Student: A tyrosine sits among leucines on a helix of this target, offering both a ring to lean on and a hydroxyl to bond with. The protein is a predicted transcriptional regulator of pyridoxine metabolism from Bacillales, possibly just one domain of it.

The target sequence is: MEIIPKLDDRLNEPLYLQLYAYFKREIELAGLPEQTRLPSIRYLADQLALSKTTVQMAYQQLLAEGYLESRPRSGYFVAKWITRS

The starting nanobody is: QVQLQESGGGLVQAGGSLRLSCAASGNIRSALLMGWYRQAPGKERELVAGIFSGGSTIYADSVKGRFTISRDNAKNTVYLQMNSLKPEDTAVYYCAVFWVNRDGSGKGDSYWGQGTQVTVSS

How should I read the results?

Tutor: Every structure and every verdict on binding here is a prediction from a modeled interface, not a measurement. Numbering runs sequentially along each chain, without an antibody scheme. Each variant is compared with the parent sequence, meaning the best design so far.

Student: Take F98->E with K107->R in the binder's CDR3. F98 rests against the target's Q47 and L48, and K107 against its Y43.

Tutor: The pair is predicted to be very harmful, and no reliable binding mode emerges. Arginine keeps lysine's charge, whereas glutamate puts a charge where a ring covered a leucine. That makes F98->E the likelier cause, though the two aren't separated.

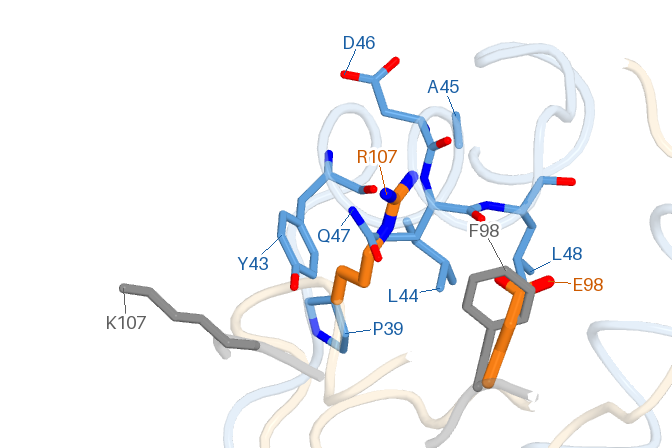
F98->E and K107->R near the target's Y43, Q47 and L48, with old side chains gray, new ones orange and target residues blue. Dashes in these pictures mark polar contacts in a single prediction; only those that persist from model to model count as bonds in the text.

Student: What about A31->E with Y59->W? A31 in CDR1 grazes the target's Y22, and Y59 in CDR2 has no consistent contact.

Tutor: These are predicted to be strongly harmful, leaving the placement uncertain. The sparse original contacts don't explain it, although the glutamate might be repelled by the target's nearby E26.

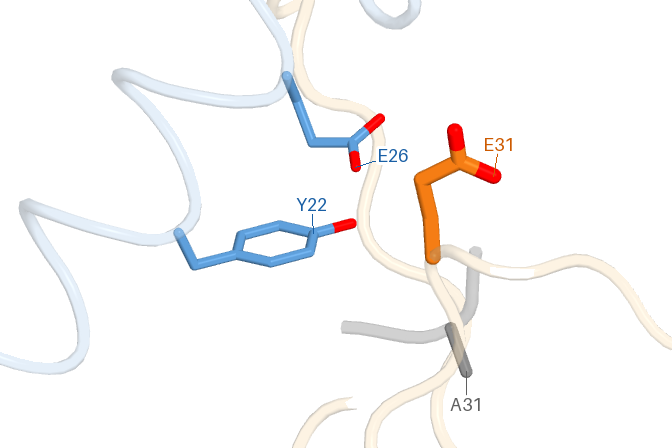
A31->E beside the target's Y22 and E26.

Student: And F52->H with G106->K? F52 in CDR2 leans on the target's Q18, while G106 in CDR3 skims its R37 to S40 stretch and Y43.

Tutor: A large harmful effect is predicted, with no dependable complex. Histidine is more polar than phenylalanine, and lysine adds bulk and positive charge near the target's R37. Either could be responsible.

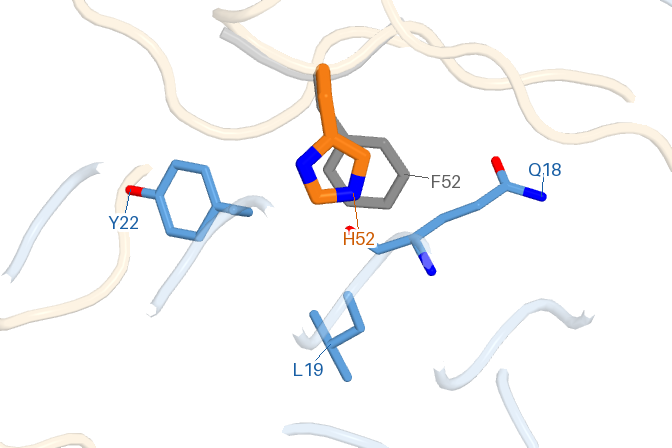
F52->H with the target's Q18, L19 and Y22.

Student: How does G108->I fare alone? This CDR3 glycine makes a backbone hydrogen bond to the target's Y43.

Tutor: It is predicted to be helpful, and joins the parent sequence. The bond survives, and the isoleucine nestles against the target's P39, Y43, L44 and Q47, although the binder's F98 loses its contact with Q47. The branched hydrocarbon probably fills a largely nonpolar hollow that glycine leaves empty.

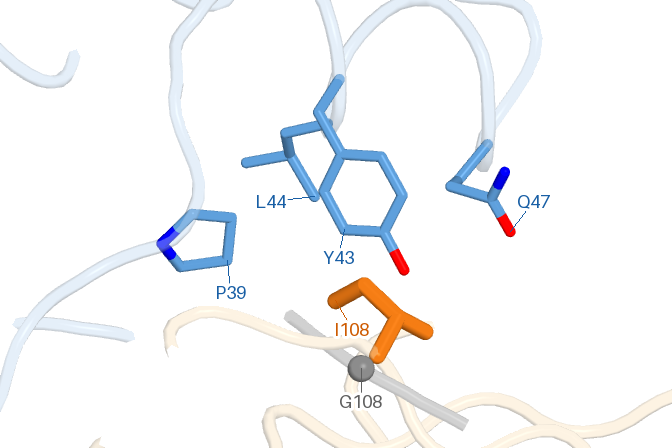
G108->I among the target's P39, Y43, L44 and Q47.

Student: What of F52->Q? In the current parent, that ring lies against the target's L15, Q18 and L50.

Tutor: By itself, this substitution is predicted to be severely harmful, and the nanobody finds no convincing position. A flexible amide is presumably a poor cover for leucines. The earlier histidine result also fits a preference for a nonpolar ring.

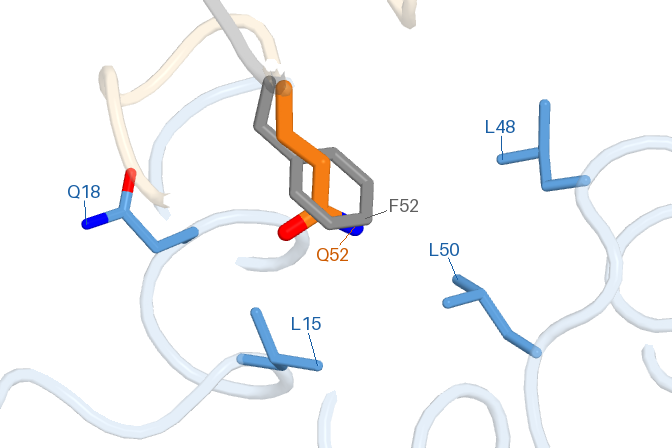
F52->Q near the target's L15, Q18, L48 and L50.

Student: Consider S56->K with I108->D. S56 in CDR2 touches and hydrogen-bonds to the target's Q18, and I108 occupies the hollow by its Y43.

Tutor: Together they are predicted to be very harmful, with no trustworthy arrangement. Burying aspartate beside proline and leucine would cost it its surrounding water, but the long lysine could also crowd Q18.

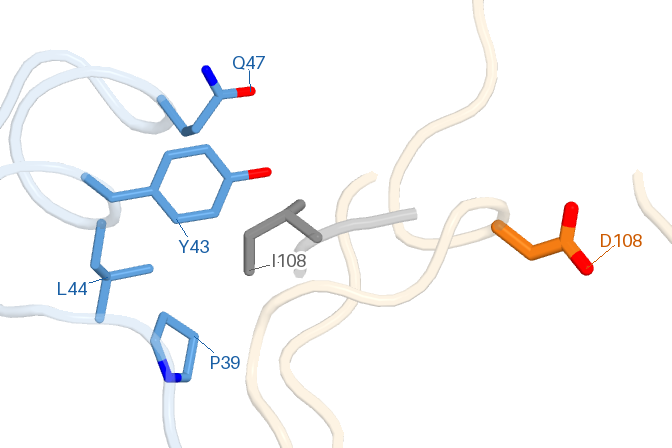
I108->D with the target's P39, Y43, L44 and Q47.

Student: What happens with L32->P in the binder's CDR1, where leucine contacts the target's Y22 and L48?

Tutor: Proline is predicted to be highly harmful, and the docking becomes unreliable. It has less reach, lacks a backbone NH and restricts the loop's shape, so both packing and conformation may suffer.

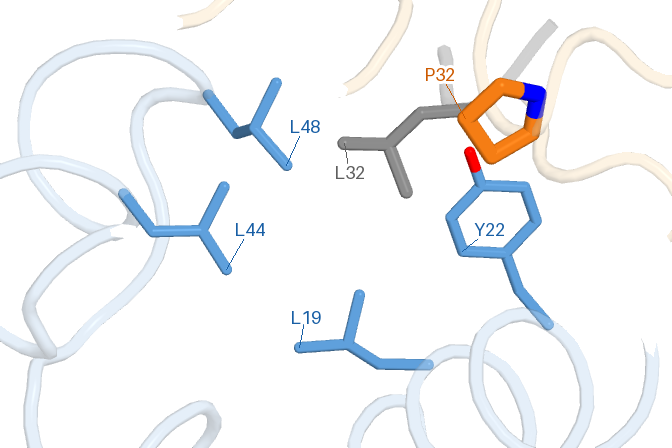
The binder's L32->P near the target's L19, Y22, L44 and L48.

Student: Suppose that leucine takes L32->I, alongside S56->G, at the serine bonded to the target's Q18.

Tutor: This variant is predicted to be helpful, so both substitutions carry forward. I32 keeps the contacts with Y22 and L48, while G56 loses the hydrogen bond and only brushes Q18. The binder's S30 gains a backbone hydrogen bond to Y22, and its V100 picks up contact with the target's L32. The loops may settle more snugly, but neither substitution can take the credit alone.

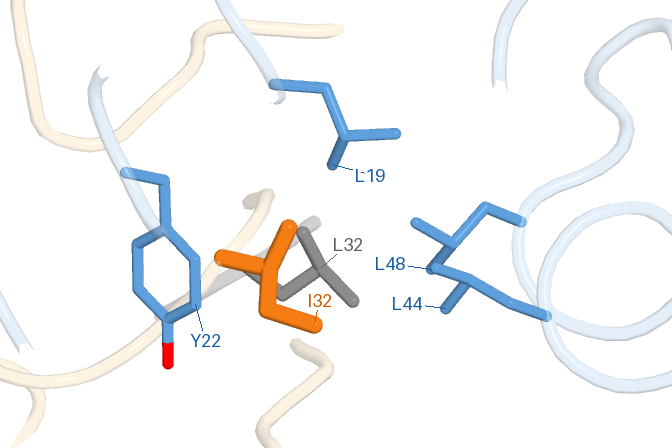
The binder's L32->I near the target's L19, Y22, L44 and L48.

Student: How about V100->A with I108->V? V100 in CDR3 sits against the target's F23, L32 and P39, and I108 has its hollow and its bond to Y43.

Tutor: The prediction is strongly harmful, and the nanobody shifts on the target. A100 only grazes the target's Y22, F23 and L32. V108 still meets P39, Y43 and Q47, but loses L44 and the hydrogen bond. Both replacements are nonpolar yet smaller, which suggests that filling the space matters too.

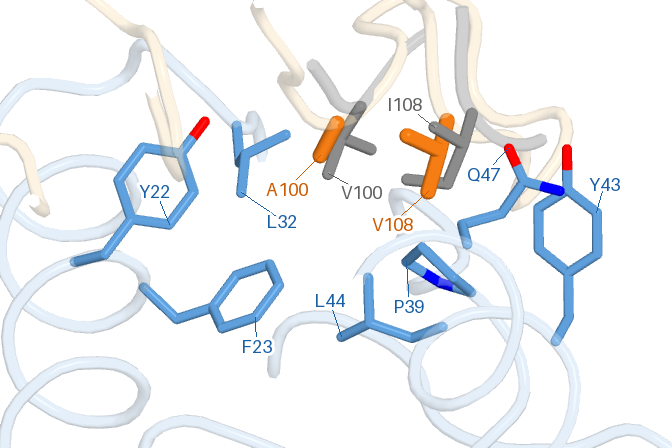
V100->A and I108->V with the target's F23, L32, P39, Y43 and L44.

Student: Then S53->Y with F98->N? S53 in CDR2 hardly reaches the target's Y22, and F98 lies against its Q47 and L48.

Tutor: They are predicted to be very harmful, and no clear complex forms in the model. As with glutamate, a polar group at position 98 may cover L48 poorly, though tyrosine at 53 could also be too bulky.

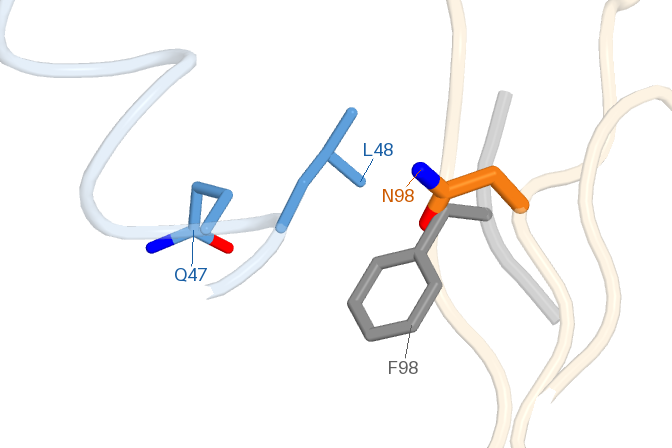
F98->N beside the target's Q47 and L48.

Student: What do G106->D and I108->K do? G106 lightly touches the target's R37, L38, P39 and Y43, next to the hollow holding I108.

Tutor: This combination is predicted to be severely harmful, leaving the binding mode unresolved. Aspartate might seem to suit R37, but glycine may be there for lack of room. Lysine also brings charge into a greasy spot, so the blame can't be assigned.

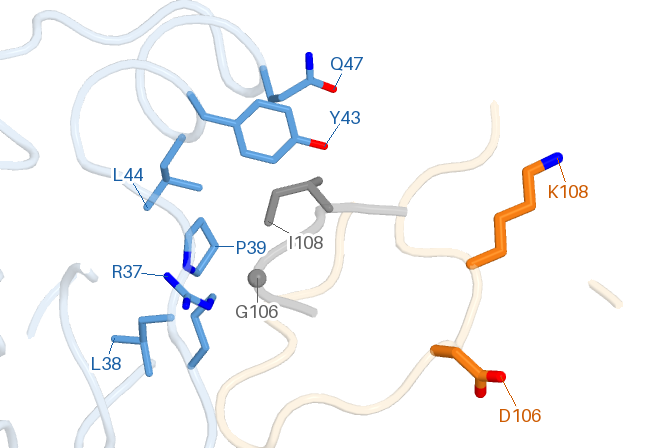
G106->D and I108->K with the target's R37, P39, Y43 and L44.

Student: Take S53->N with R102->K. S53 grazes the target's Y22. R102 in CDR3 forms a salt bridge with its E26, and touches G31 and hydrogen-bonds to that backbone.

Tutor: These are predicted to be harmless, with no real gain, so the parent sequence stays. N53 lies more fully against Y22, and K102 reproduces arginine's interactions. Either positive side chain seems to serve.

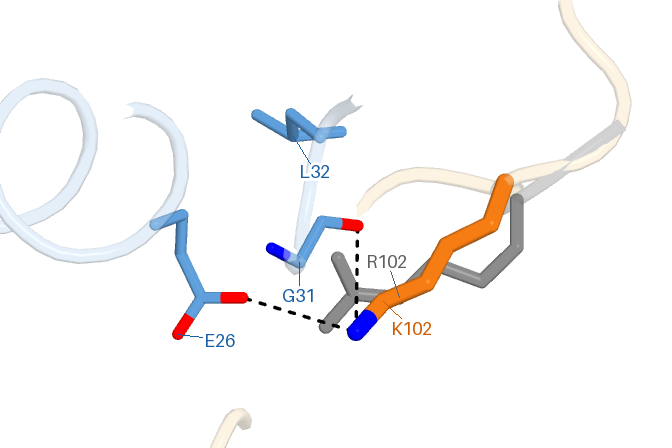
R102->K near the target's E26, G31 and L32.

Student: And A31->H with G56->V? A31 has only glancing contact with the target's Y22, as G56 does with its Q18.

Tutor: The predicted effect is harmless but neutral, and neither is kept. H31 still just skims Y22, while V56 now rests on Q18. These positions probably lie at the rim, where added contact earns little.

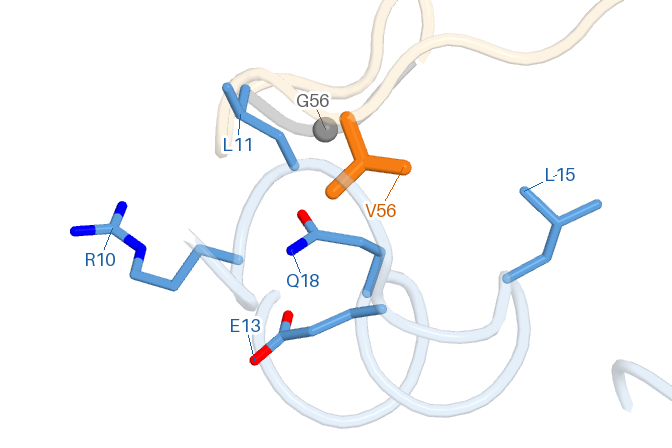
G56->V near the target's L11, L15 and Q18.

Student: What about I58->Y with K107->R? I58 in CDR2 contacts the target's L15, and K107 now scarcely meets its Y43.

Tutor: The pair is predicted to be helpful and enters the parent sequence. Y58 stays on L15, and R107 remains marginal at Y43. The binder's framework Y37 gains contact with the target's L48, and its T57 hydrogen-bonds to the backbone of the target's L11. The broader ring may reseat CDR2, though its effect isn't isolated. Arginine being acceptable here also points to F98->E as the earlier problem.

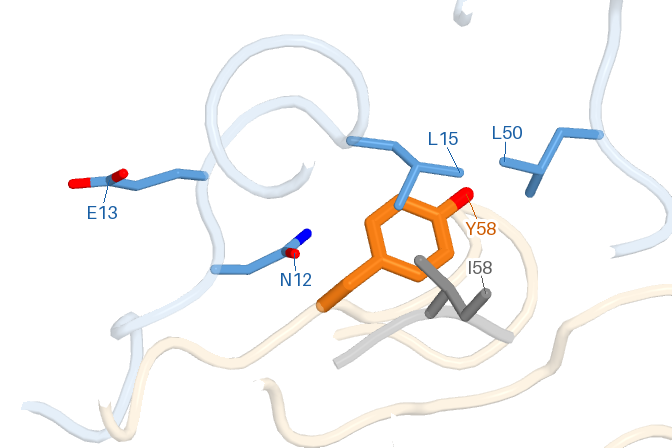
I58->Y with the target's N12, E13, L15 and L50.

Student: Consider G104->R with S105->Y in CDR3. G104 brushes the target's T36 and R37, and S105 brushes that same arginine.

Tutor: Both together are predicted to be highly harmful, with no credible placement. Two large side chains may crowd this turn, and the new arginine could repel R37.

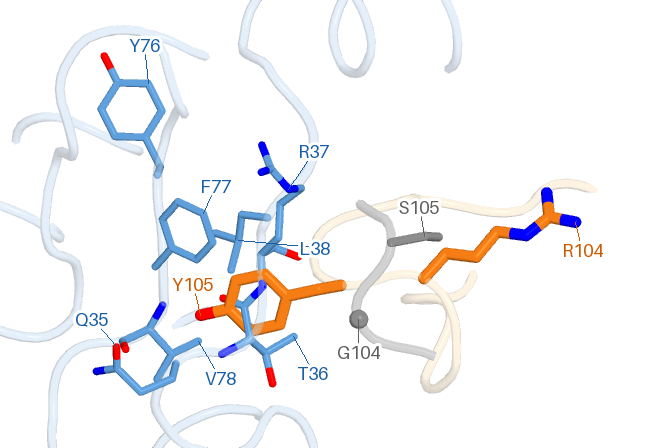
G104->R and S105->Y near the target's T36, R37 and L38.

Student: How do S30->E and I108->Y fare? The backbone of S30 in CDR1 bonds to the target's Y22, and I108 sits among its P39, Y43, L44 and Q47.

Tutor: They are predicted to be very harmful, and the model cannot position the nanobody with confidence. Tyrosine may overfill the hollow, or glutamate may disturb CDR1.

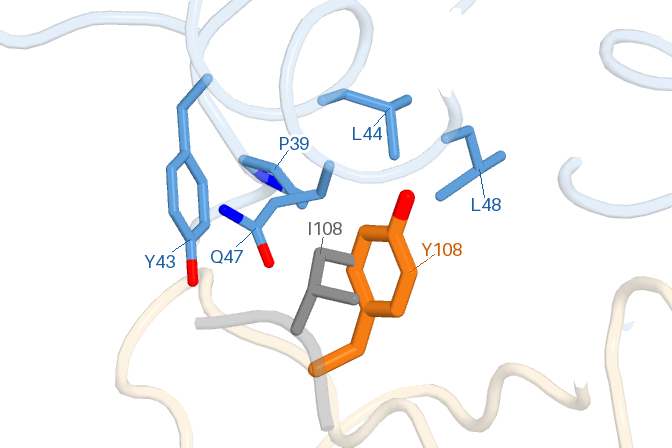
I108->Y among the target's P39, Y43, L44, Q47 and L48.

Student: Which design comes out best?

Tutor: The one carrying L32->I, S56->G, I58->Y, K107->R and G108->I. It is predicted to bind far better than the start, with moderate confidence in the modeled interface.

Its sequence is: QVQLQESGGGLVQAGGSLRLSCAASGNIRSAILMGWYRQAPGKERELVAGIFSGGGTYYADSVKGRFTISRDNAKNTVYLQMNSLKPEDTAVYYCAVFWVNRDGSGRIDSYWGQGTQVTVSS

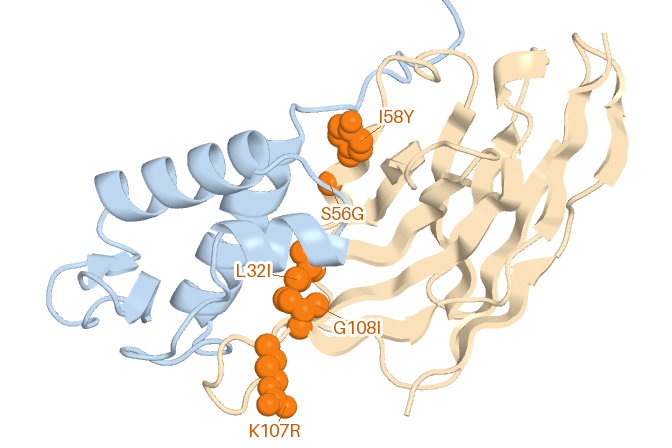
The final complex, with the target pale blue, the binder pale orange and side chains that differ from the start as orange spheres.

Student: So what does this target want from a binder?

Tutor: The predictions favor well-fitted nonpolar side chains across its helices. The clearest case is isoleucine at binder position 108, against the target's P39, Y43 and L44. They also favor valine at 100 against the target's F23, L32 and P39, and phenylalanine at 52 over its L15 and Q18. The binder's I32, L33, Y37 and F98 gather around the target's L48, with I32 also meeting Y22, while Y58 covers the target's L15.

Hydrogen bonds involving backbone atoms frame this packing, linking the binder's S30, T57, Y59 and I108 to the target's Y22, L11, N12 and Y43, respectively. Binder positions 31, 53, 56 and 102 accept some variation.

The predictions argue against proline at 32 and glutamine at 52. Less directly, because those substitutions come in pairs, they disfavor polar groups at 98, charge or a large ring at 108, shrinking 100 and 108 together, and bulk or charge in the turn from 104 to 106.